The target is Immunity protein 50 from Bacillaceae, possibly a single domain of it.

Target sequence: MWYENLEENYFLKSLYNEIPKLENIRIEGIYIKEEGRKVTLHFDMPFYAEKPPKKWANLGYNSIALEVDIFDIHSLEMKTLSDTYRGNIEINKDDQGLIEINITGEVTAKIKADAGLIQSINGYINGALEKE

Its site is mostly a surface of strands bordered by an acidic loop. The starting design was a 75-residue helical minibinder.

Starting sequence: SRERREQLARSKVLIGRFAAALAAGQEFTRAQLEAMLAIAQAIHLNIQSDGDVDRELRSNASWALVELKKRLRAQ

This is the structural model for those sequences.
């Protein structure tokens, strides 16, 4: 599973009975930083937490956004076909311990790097999902 | 709260010193690296779901964690 190859995934594991695959998810952004040495992936989980912390439930959150930092980029290829970014994210580890990230869909990307880490996990309210 | 802001300020100073020393190539014993990793992990866990955290603190914590784990694997 994609999250198994990322450092600091303990809190993510606590939010779900089974962490979902990243299929047809909203990808908010792909950020290239530190002169290309770091990439941050910002995306939504496919659905809200099954076991949210009490604080999140009290705030009425209905969505979860992740920021994943990717360090020591060996290669980066990216192509966008739309002004909306829906896609799929797969994260694998090769025989040499490098991570490979494949993004497909309305944005495509291939990233090879030394390491990845879950930088942040934030609940929020997605207005499109709210009903009065 | 004021307590939370002070806690984050202390974390920012401490993790910033870790990041600077690691980036400068300073060498540490395995015991030192393990202690630094425990502190960095505690800081990261404390901020991972807090959307209002300073970007420098967050960035330094993230990088220091990866670097510390890398050095420990090389031991």
């Amino acid at each position: 599973m994609w999250y198994e190859n990322l450092e600091e995934n303990y809190f993510l594991k606590s939010l779900y009975n089974e962490i979902p695959k990243l299929e047809n998810i909203r990808i908010e952004g792909i950020y290239i930083k530190e002169e290309g040495r770091k990439v941050t992936l910002h995306f939504d989980m496919p659905f809200y937490a099954e076991k949210p912390p009490k604080k999140w439930a009290n705030l009425g959150y209905n969505s979860i956004a992740l920021e994943v930092d990717i360090f020591d980029i060996h290669s980066l290829e990216m192509k966008t076909l739309s002004d909306t970014y829906r896609g799929n994210i797969e994260i694998n580890k090769d025989d040499q311990g490098l991570i490979e990230i494949n993004i497909t869909g309305e944005v495509t990307a291939k990233i090879k790097a030394d390491a990845g880490l879950i930088q942040s996990i934030n609940g929020y309210i997605n207005g499109a999902l709210e009903k009065e | 709260s004021r307590e939370r802001r002070e806690q984050l300020a202390r974390s920012k100073v401490l993790i910033g010193r870790f990041a600077a020393a690691l980036a400068a190539g300073q060498e540490f014993t395995r015991a030192q690296l393990e202690a630094m990793l425990a502190i960095a992990q505690a800081i990261h866990l404390n901020i991972q779901s807090d959307g209002d955290v300073d970007r420098e603190l967050r960035s330094n914590a993230s990088w220091a964690l990866v670097e510390l784990k890398k050095r420990l694997r090389a031991q």

The binder's second helix met the target's loop at Glu8 and its strand from Ile118 to Ile121, while the third helix lay across target Phe71 and Leu117. All structures and binding changes here were computed by prediction, and none was measured.

## Trial 1: G51P

The predicted binding outcome for G51P, compared with the start, was a gain. In the binder's loop, Gly51 had made a backbone hydrogen bond to target Asn122, which proline only grazed, but binder Arg55 gained a salt bridge with target Glu67. Proline may have stiffened the loop in a useful shape. This became the running best.

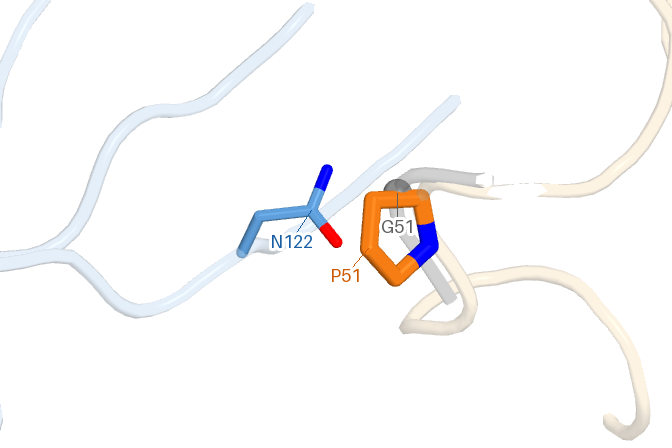
G51P beside target Asn122, with the old side chain gray, the new one orange and target residues blue. The close-ups each come from a single predicted structure, whose polar contacts are dashed; the discussion ignores those that don't recur across predictions.

## Trial 2: Q41G and S62K

Modelled with the target, the Q41G and S62K variant seemed a far weaker binder and was dropped. It could not be placed reliably, so its contacts were unknown. Glycine could not keep binder Gln41's side-chain hydrogen bond to target Glu8, and lysine may have crowded the strands facing the third helix.

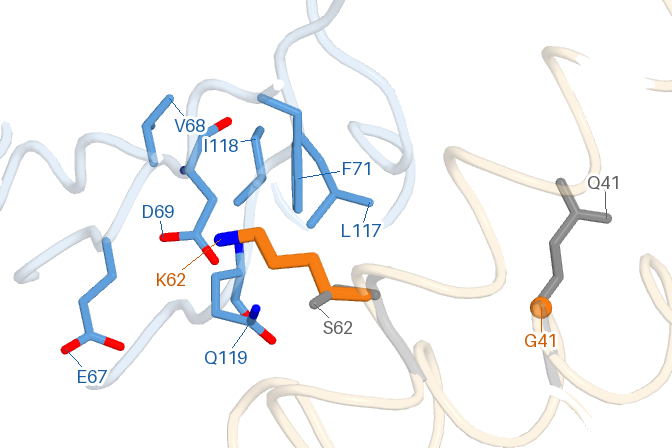
S62K and Q41G laid onto the earlier pose, with target residues including Asp69, Phe71, Leu117 and Gln119.

## Trial 3: S62G

With S62G, predicted affinity improved over the running best, and the substitution was kept. Binder Ser62 had only brushed target Asp69, Phe71, Leu117 and Gln119, and glycine still brushed the last three. Binder His44 and Arg58 gained hydrogen bonds to Gln119, although some contact with target Leu117 and Ile118 was lost. Removing the side chain perhaps let the helices settle better.

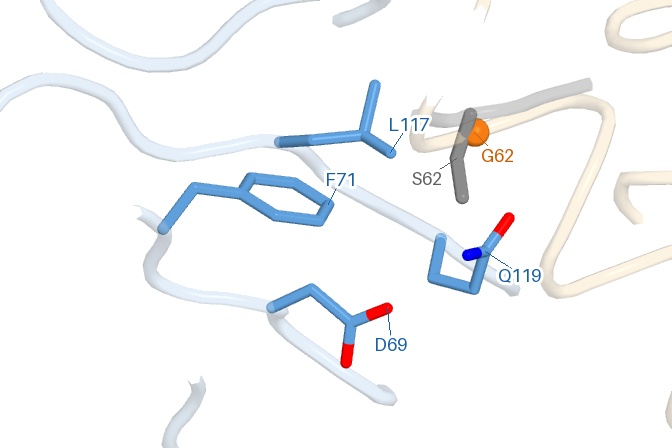
S62G with target Asp69, Phe71, Leu117 and Gln119.

## Trial 4: Q48Y and S49N

When Q48Y and S49N were introduced, predicted binding declined sharply, and neither was kept. Binder Gln48 had hydrogen-bonded to the target backbone at Glu8, Ile118 and Ile121, while binder Ser49 rested against target Phe11. No dependable arrangement emerged for the variant. Tyrosine probably could not replace the glutamine amide, though the asparagine may also have mattered.

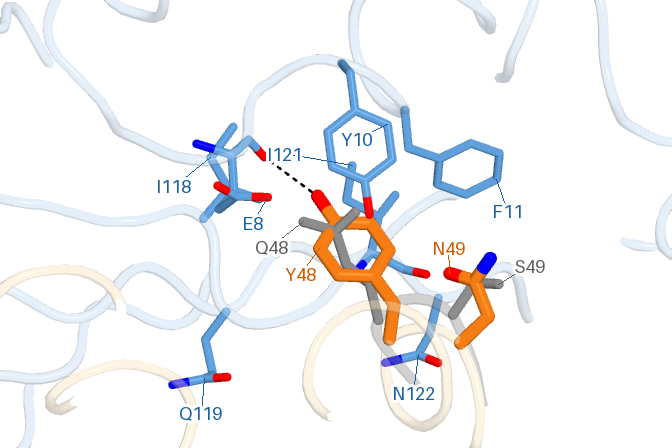
Q48Y and S49N with target residues including Glu8, Phe11, Ile118 and Ile121.

## Trial 5: K69L

The K69L variant's affinity was estimated to be close to that of the running best, which stood. On the binder's third helix, leucine kept lysine's packing against target Glu7 but lost the salt bridges to Glu7 and Glu8. Those charge pairs apparently added little.

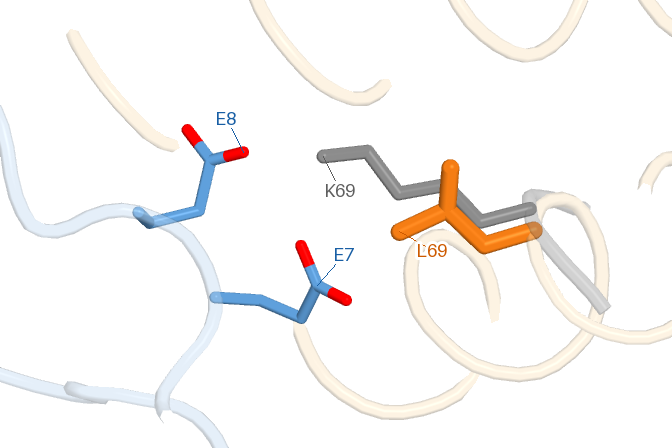
K69L with target Glu7 and Glu8.

## Trial 6: R58D

R58D was a predicted regression from the running best and was set aside. Binder Arg58 had lain along target Gln119 and Ser120. Aspartate still hydrogen-bonded to Gln119, but it brought a negative charge close to target Glu67, making repulsion a likely cause.

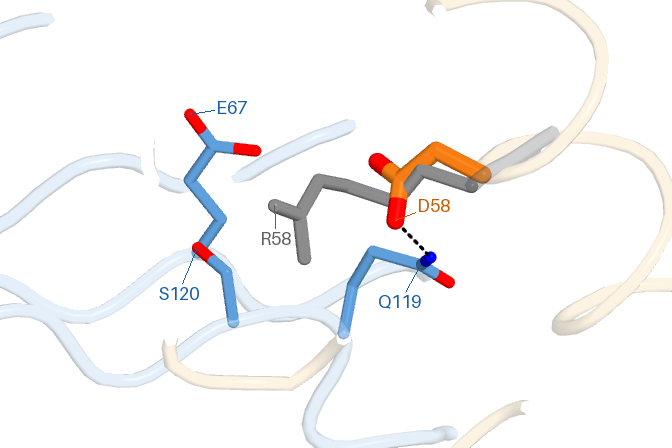
R58D with target Glu67, Gln119 and Ser120.

## Trial 7: L65M

The computed binding outcome for L65M was a large loss, so leucine stayed. Both side chains packed against target Glu8 from the binder's third helix, and the contacts did not explain the difference.

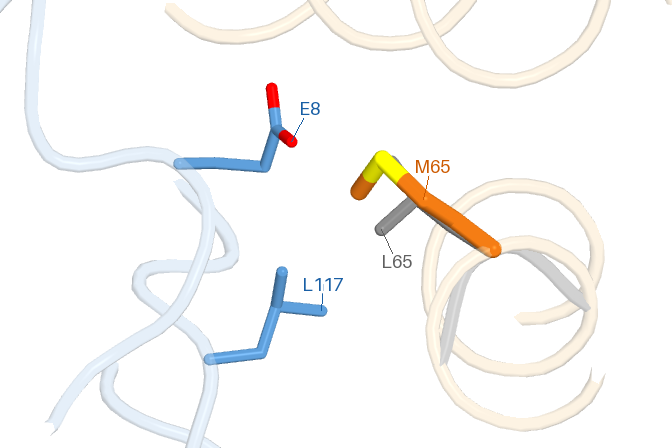
L65M with target Glu8 and Leu117.

## Trial 8: S59D and L65I

In the modelled complex, the S59D and L65I variant seemed a stronger binder, and it became the running best. Binder Ser59 had scarcely reached the target, whereas aspartate formed a salt bridge with target Lys38, despite the nearby target acids Glu67 and Asp69. Binder Ile65 kept the contact with target Glu8 and added hydrophobic packing against Leu117. Either substitution, or both, could have supplied the gain.

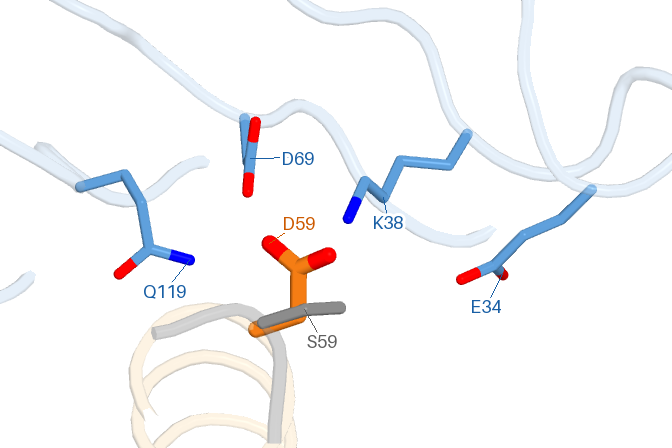
S59D with target Glu34, Lys38, Asp69 and Gln119.

## Trial 9: G62T and K69Y

With G62T and K69Y, predicted affinity was greatly diminished, and the pair was discarded. Threonine packed against target Leu117 and Gln119 and hydrogen-bonded to the latter, while binder His44 and Arg58 each lost a hydrogen bond to that glutamine. Tyrosine traded lysine's salt bridges for a hydrogen bond to target Glu8. Bulk at binder position 62 may have displaced its neighbours, but its effect was not isolated.

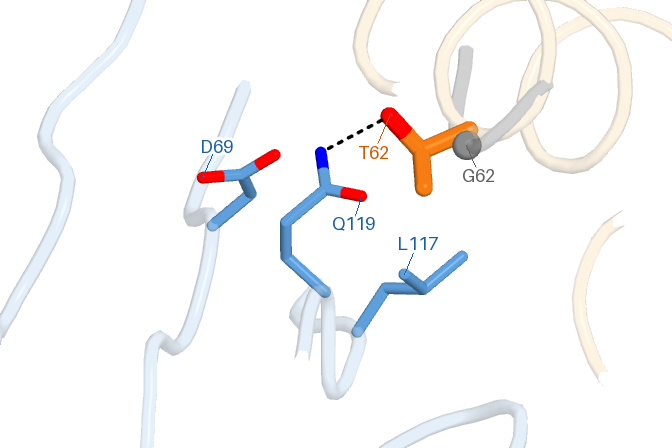
G62T with target Asp69, Leu117 and Gln119.

## Trial 10: W63Y

When W63Y was introduced, predicted binding held steady. Binder Trp63 had packed against target Phe71, which the smaller tyrosine hardly reached, suggesting that this aromatic contact contributed little. Tryptophan was retained.

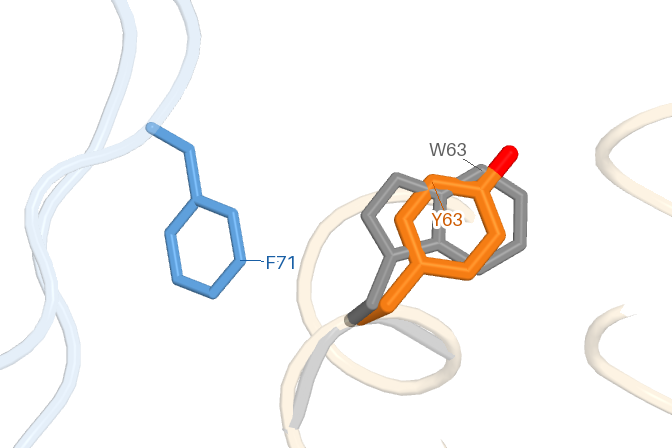
W63Y with target Phe71.

## Trial 11: Q48H and G62A

The Q48H and G62A variant's affinity was estimated to be far lower than that of the running best, and it was rejected. Histidine kept the backbone pairing with target Ile121 and touched Phe11, but lost glutamine's hydrogen bonds to the backbone of Glu8 and Ile118. Alanine pressed against target Leu117, while binder His44 lost contacts with Leu117 and Gln119. The missing amide and the added methyl group were both plausible causes.

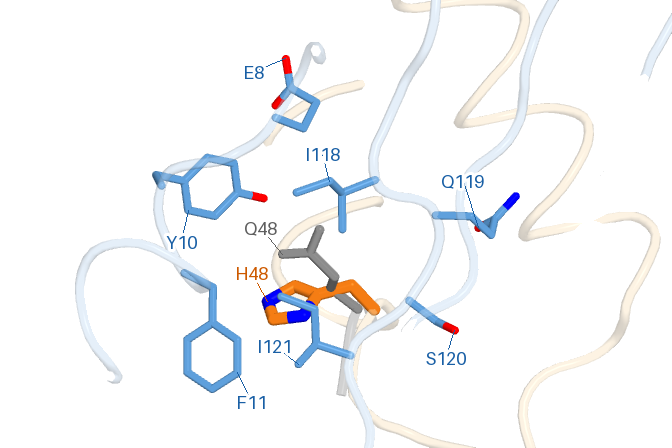
Q48H with target residues including Glu8, Phe11, Ile118 and Ile121.

## Trial 12: R58A

R58A brought essentially no predicted change from the running best, so arginine stayed. Alanine kept the hydrogen bond from the binder backbone to target Gln119 while giving up the side-chain contacts with Gln119 and Ser120. This suggested that R58D had suffered from the acid it added more than from the arginine it removed.

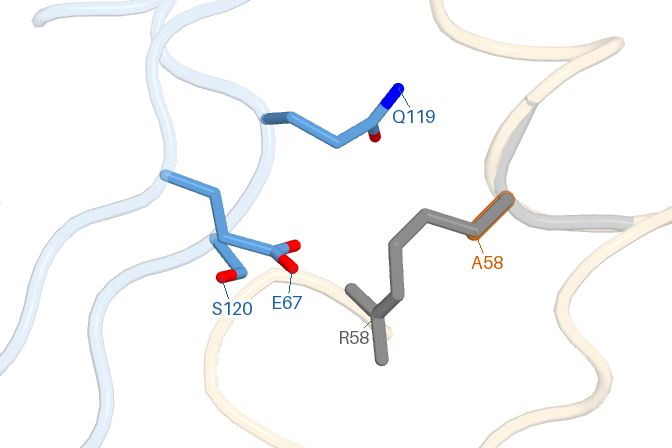
R58A with target Glu67, Gln119 and Ser120.

## Trial 13: S49D

The predicted binding outcome for S49D was a wash, and serine remained. Aspartate rested against target Phe11 as serine had, so this binder loop position appeared to tolerate a small charged residue. That pointed, indirectly, to Q48Y as the larger problem in trial 4.

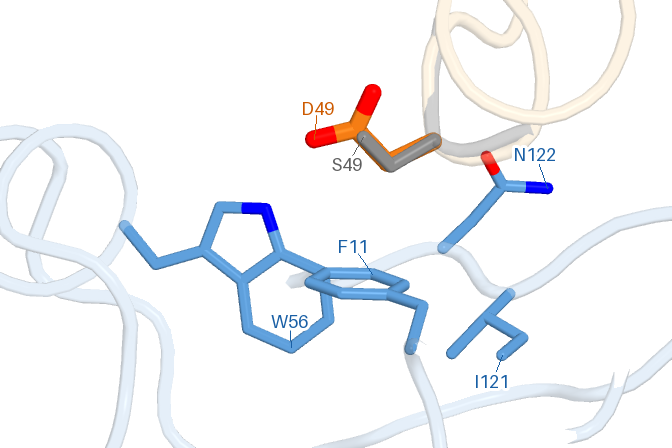
S49D with target Phe11, Trp56, Ile121 and Asn122.

## Trial 14: K69I

Modelled with the target, the K69I variant seemed no different as a binder and was not adopted. Like leucine, isoleucine lay against target Glu7 without the salt bridges to Glu7 and Glu8, again implying that the positive charge was dispensable.

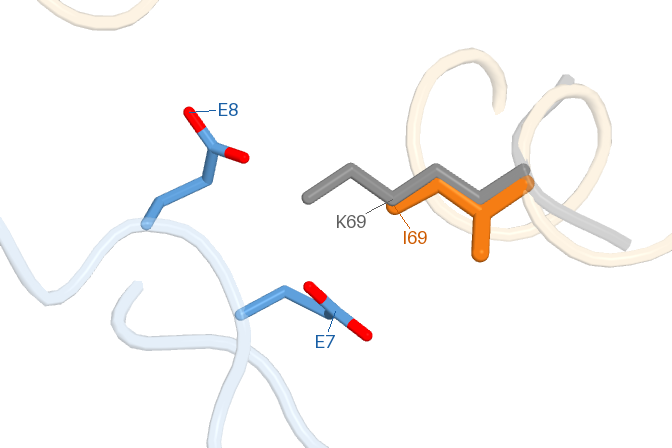
K69I with target Glu7 and Glu8.

## Trial 15: W63F

With W63F, predicted affinity was retained, and the running best stood. Phenylalanine only skimmed target Phe71, while binder Arg73 gained a salt bridge with target Glu7. As with tyrosine, a smaller ring appeared to suffice.

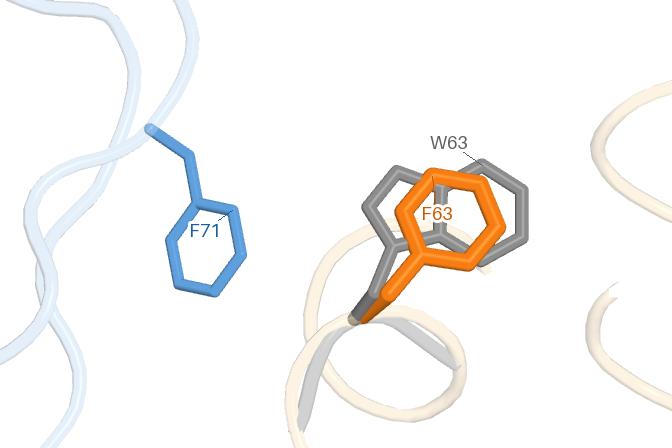
W63F with target Phe71.

## Trial 16: P51L and I65Y

When P51L and I65Y were introduced, predicted binding declined, and neither was carried forward. Leucine packed against target Asn122 but removed proline's constraint on the binder loop. Tyrosine kept isoleucine's contacts, reached target Glu7 and hydrogen-bonded to Glu8, while binder Gln41 lost its hold on Glu8. A looser loop or competition for that glutamate may have outweighed the new contacts.

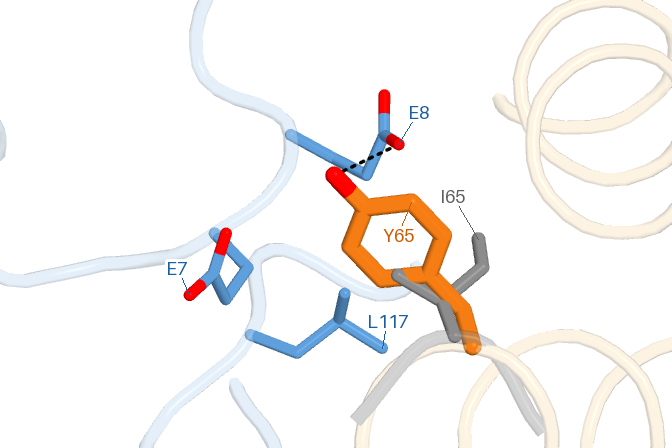
I65Y with target Glu7, Glu8 and Leu117.

## Trial 17: R58K

The R58K variant's affinity was estimated to be near that of the running best, which was kept. Lysine preserved the binder backbone's hydrogen bond to target Gln119 and exchanged arginine's other contacts for a hydrogen bond to target Ser120. Like alanine, it placed no negative charge beside target Glu67.

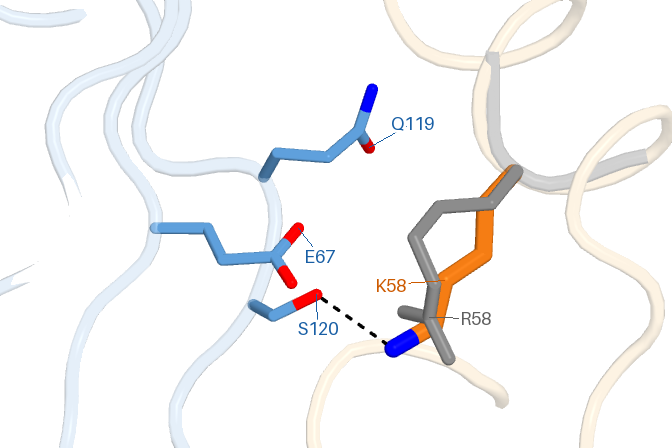
R58K with target Glu67, Gln119 and Ser120.

## Trial 18: Q41N and R55E

Q41N with R55E was a computed step back from the running best and was dropped. The shorter asparagine lost glutamine's hydrogen bond and packing with target Glu8. Reversing the charge at binder position 55 removed the salt bridge to target Glu67, leaving only faint contact with target Lys33. Either loss could have been responsible.

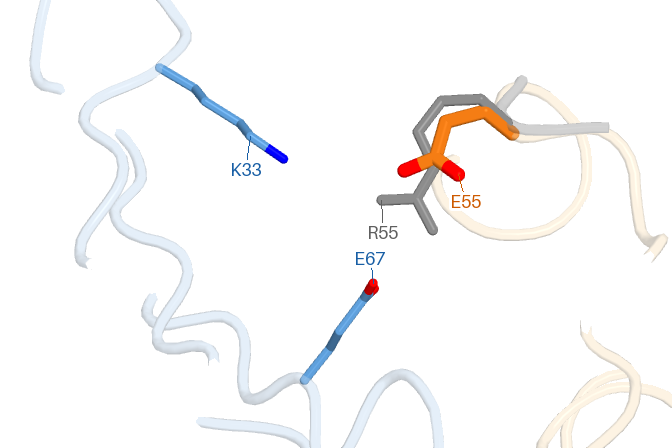
R55E with target Lys33 and Glu67.

## Trial 19: V66R

The predicted binding outcome for V66R was a large loss, so valine stayed. Binder Val66 had sat on a hydrophobic patch formed by target Phe71, Ala115 and Leu117. Arginine gained a salt bridge with target Asp72 but lost Leu117, and binder Trp63 no longer packed against Phe71. A long, charged side chain probably suited this patch poorly.

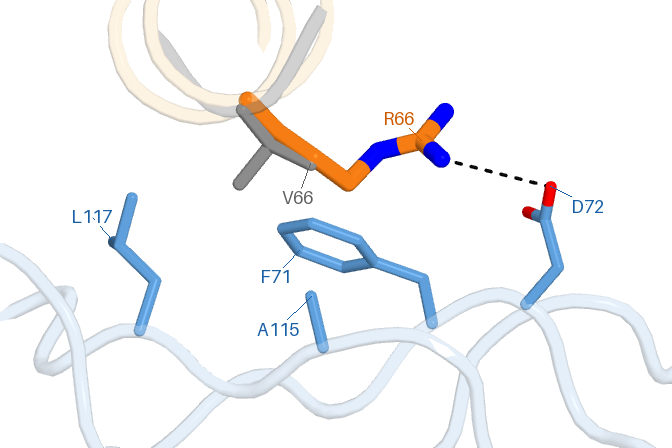
V66R with target Phe71, Asp72, Ala115 and Leu117.

## The best design

The best design came from trial 8 and carried G51P, S59D, S62G and L65I. It was predicted to bind far better than the start, with a confidently modelled interface.

Final sequence: SRERREQLARSKVLIGRFAAALAAGQEFTRAQLEAMLAIAQAIHLNIQSDPDVDRELRDNAGWAIVELKKRLRAQ

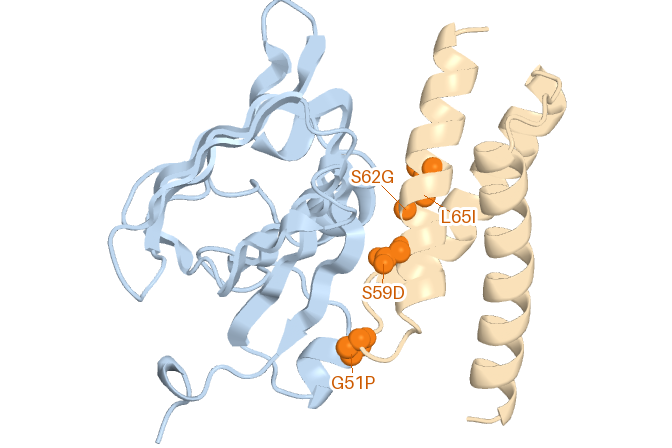
The final complex, with the target pale blue, the binder pale orange and side chains that differ from the start as orange spheres.

## What the target wants

On the binder's second helix, the predictions favored polar side chains with suitable reach: Gln48 bonding to the target backbone, His44 at target Ile118 and Gln119, and Gln41 at target Glu8. That evidence was indirect, since His44 was never varied and the glutamines changed only in paired trials. In the following loop, they favored Pro51 over glycine.

On the binder's third helix, they favored glycine at 62 and compact hydrophobic residues around target Leu117, namely Val66 and probably Ile65. Binder Arg55 and Asp59 complemented target Glu67 and Lys38, although neither was tested alone. There was latitude at binder positions 49 (serine or aspartate), 58 (arginine, lysine or alanine), 63 (any aromatic tried) and 69 (lysine, leucine or isoleucine).

The predictions argued against aspartate at binder position 58, methionine at 65 and arginine at 66. Paired trials also cautioned against added bulk at 62, rings at 48 or 65, a shorter residue at 41 and an acid at 55.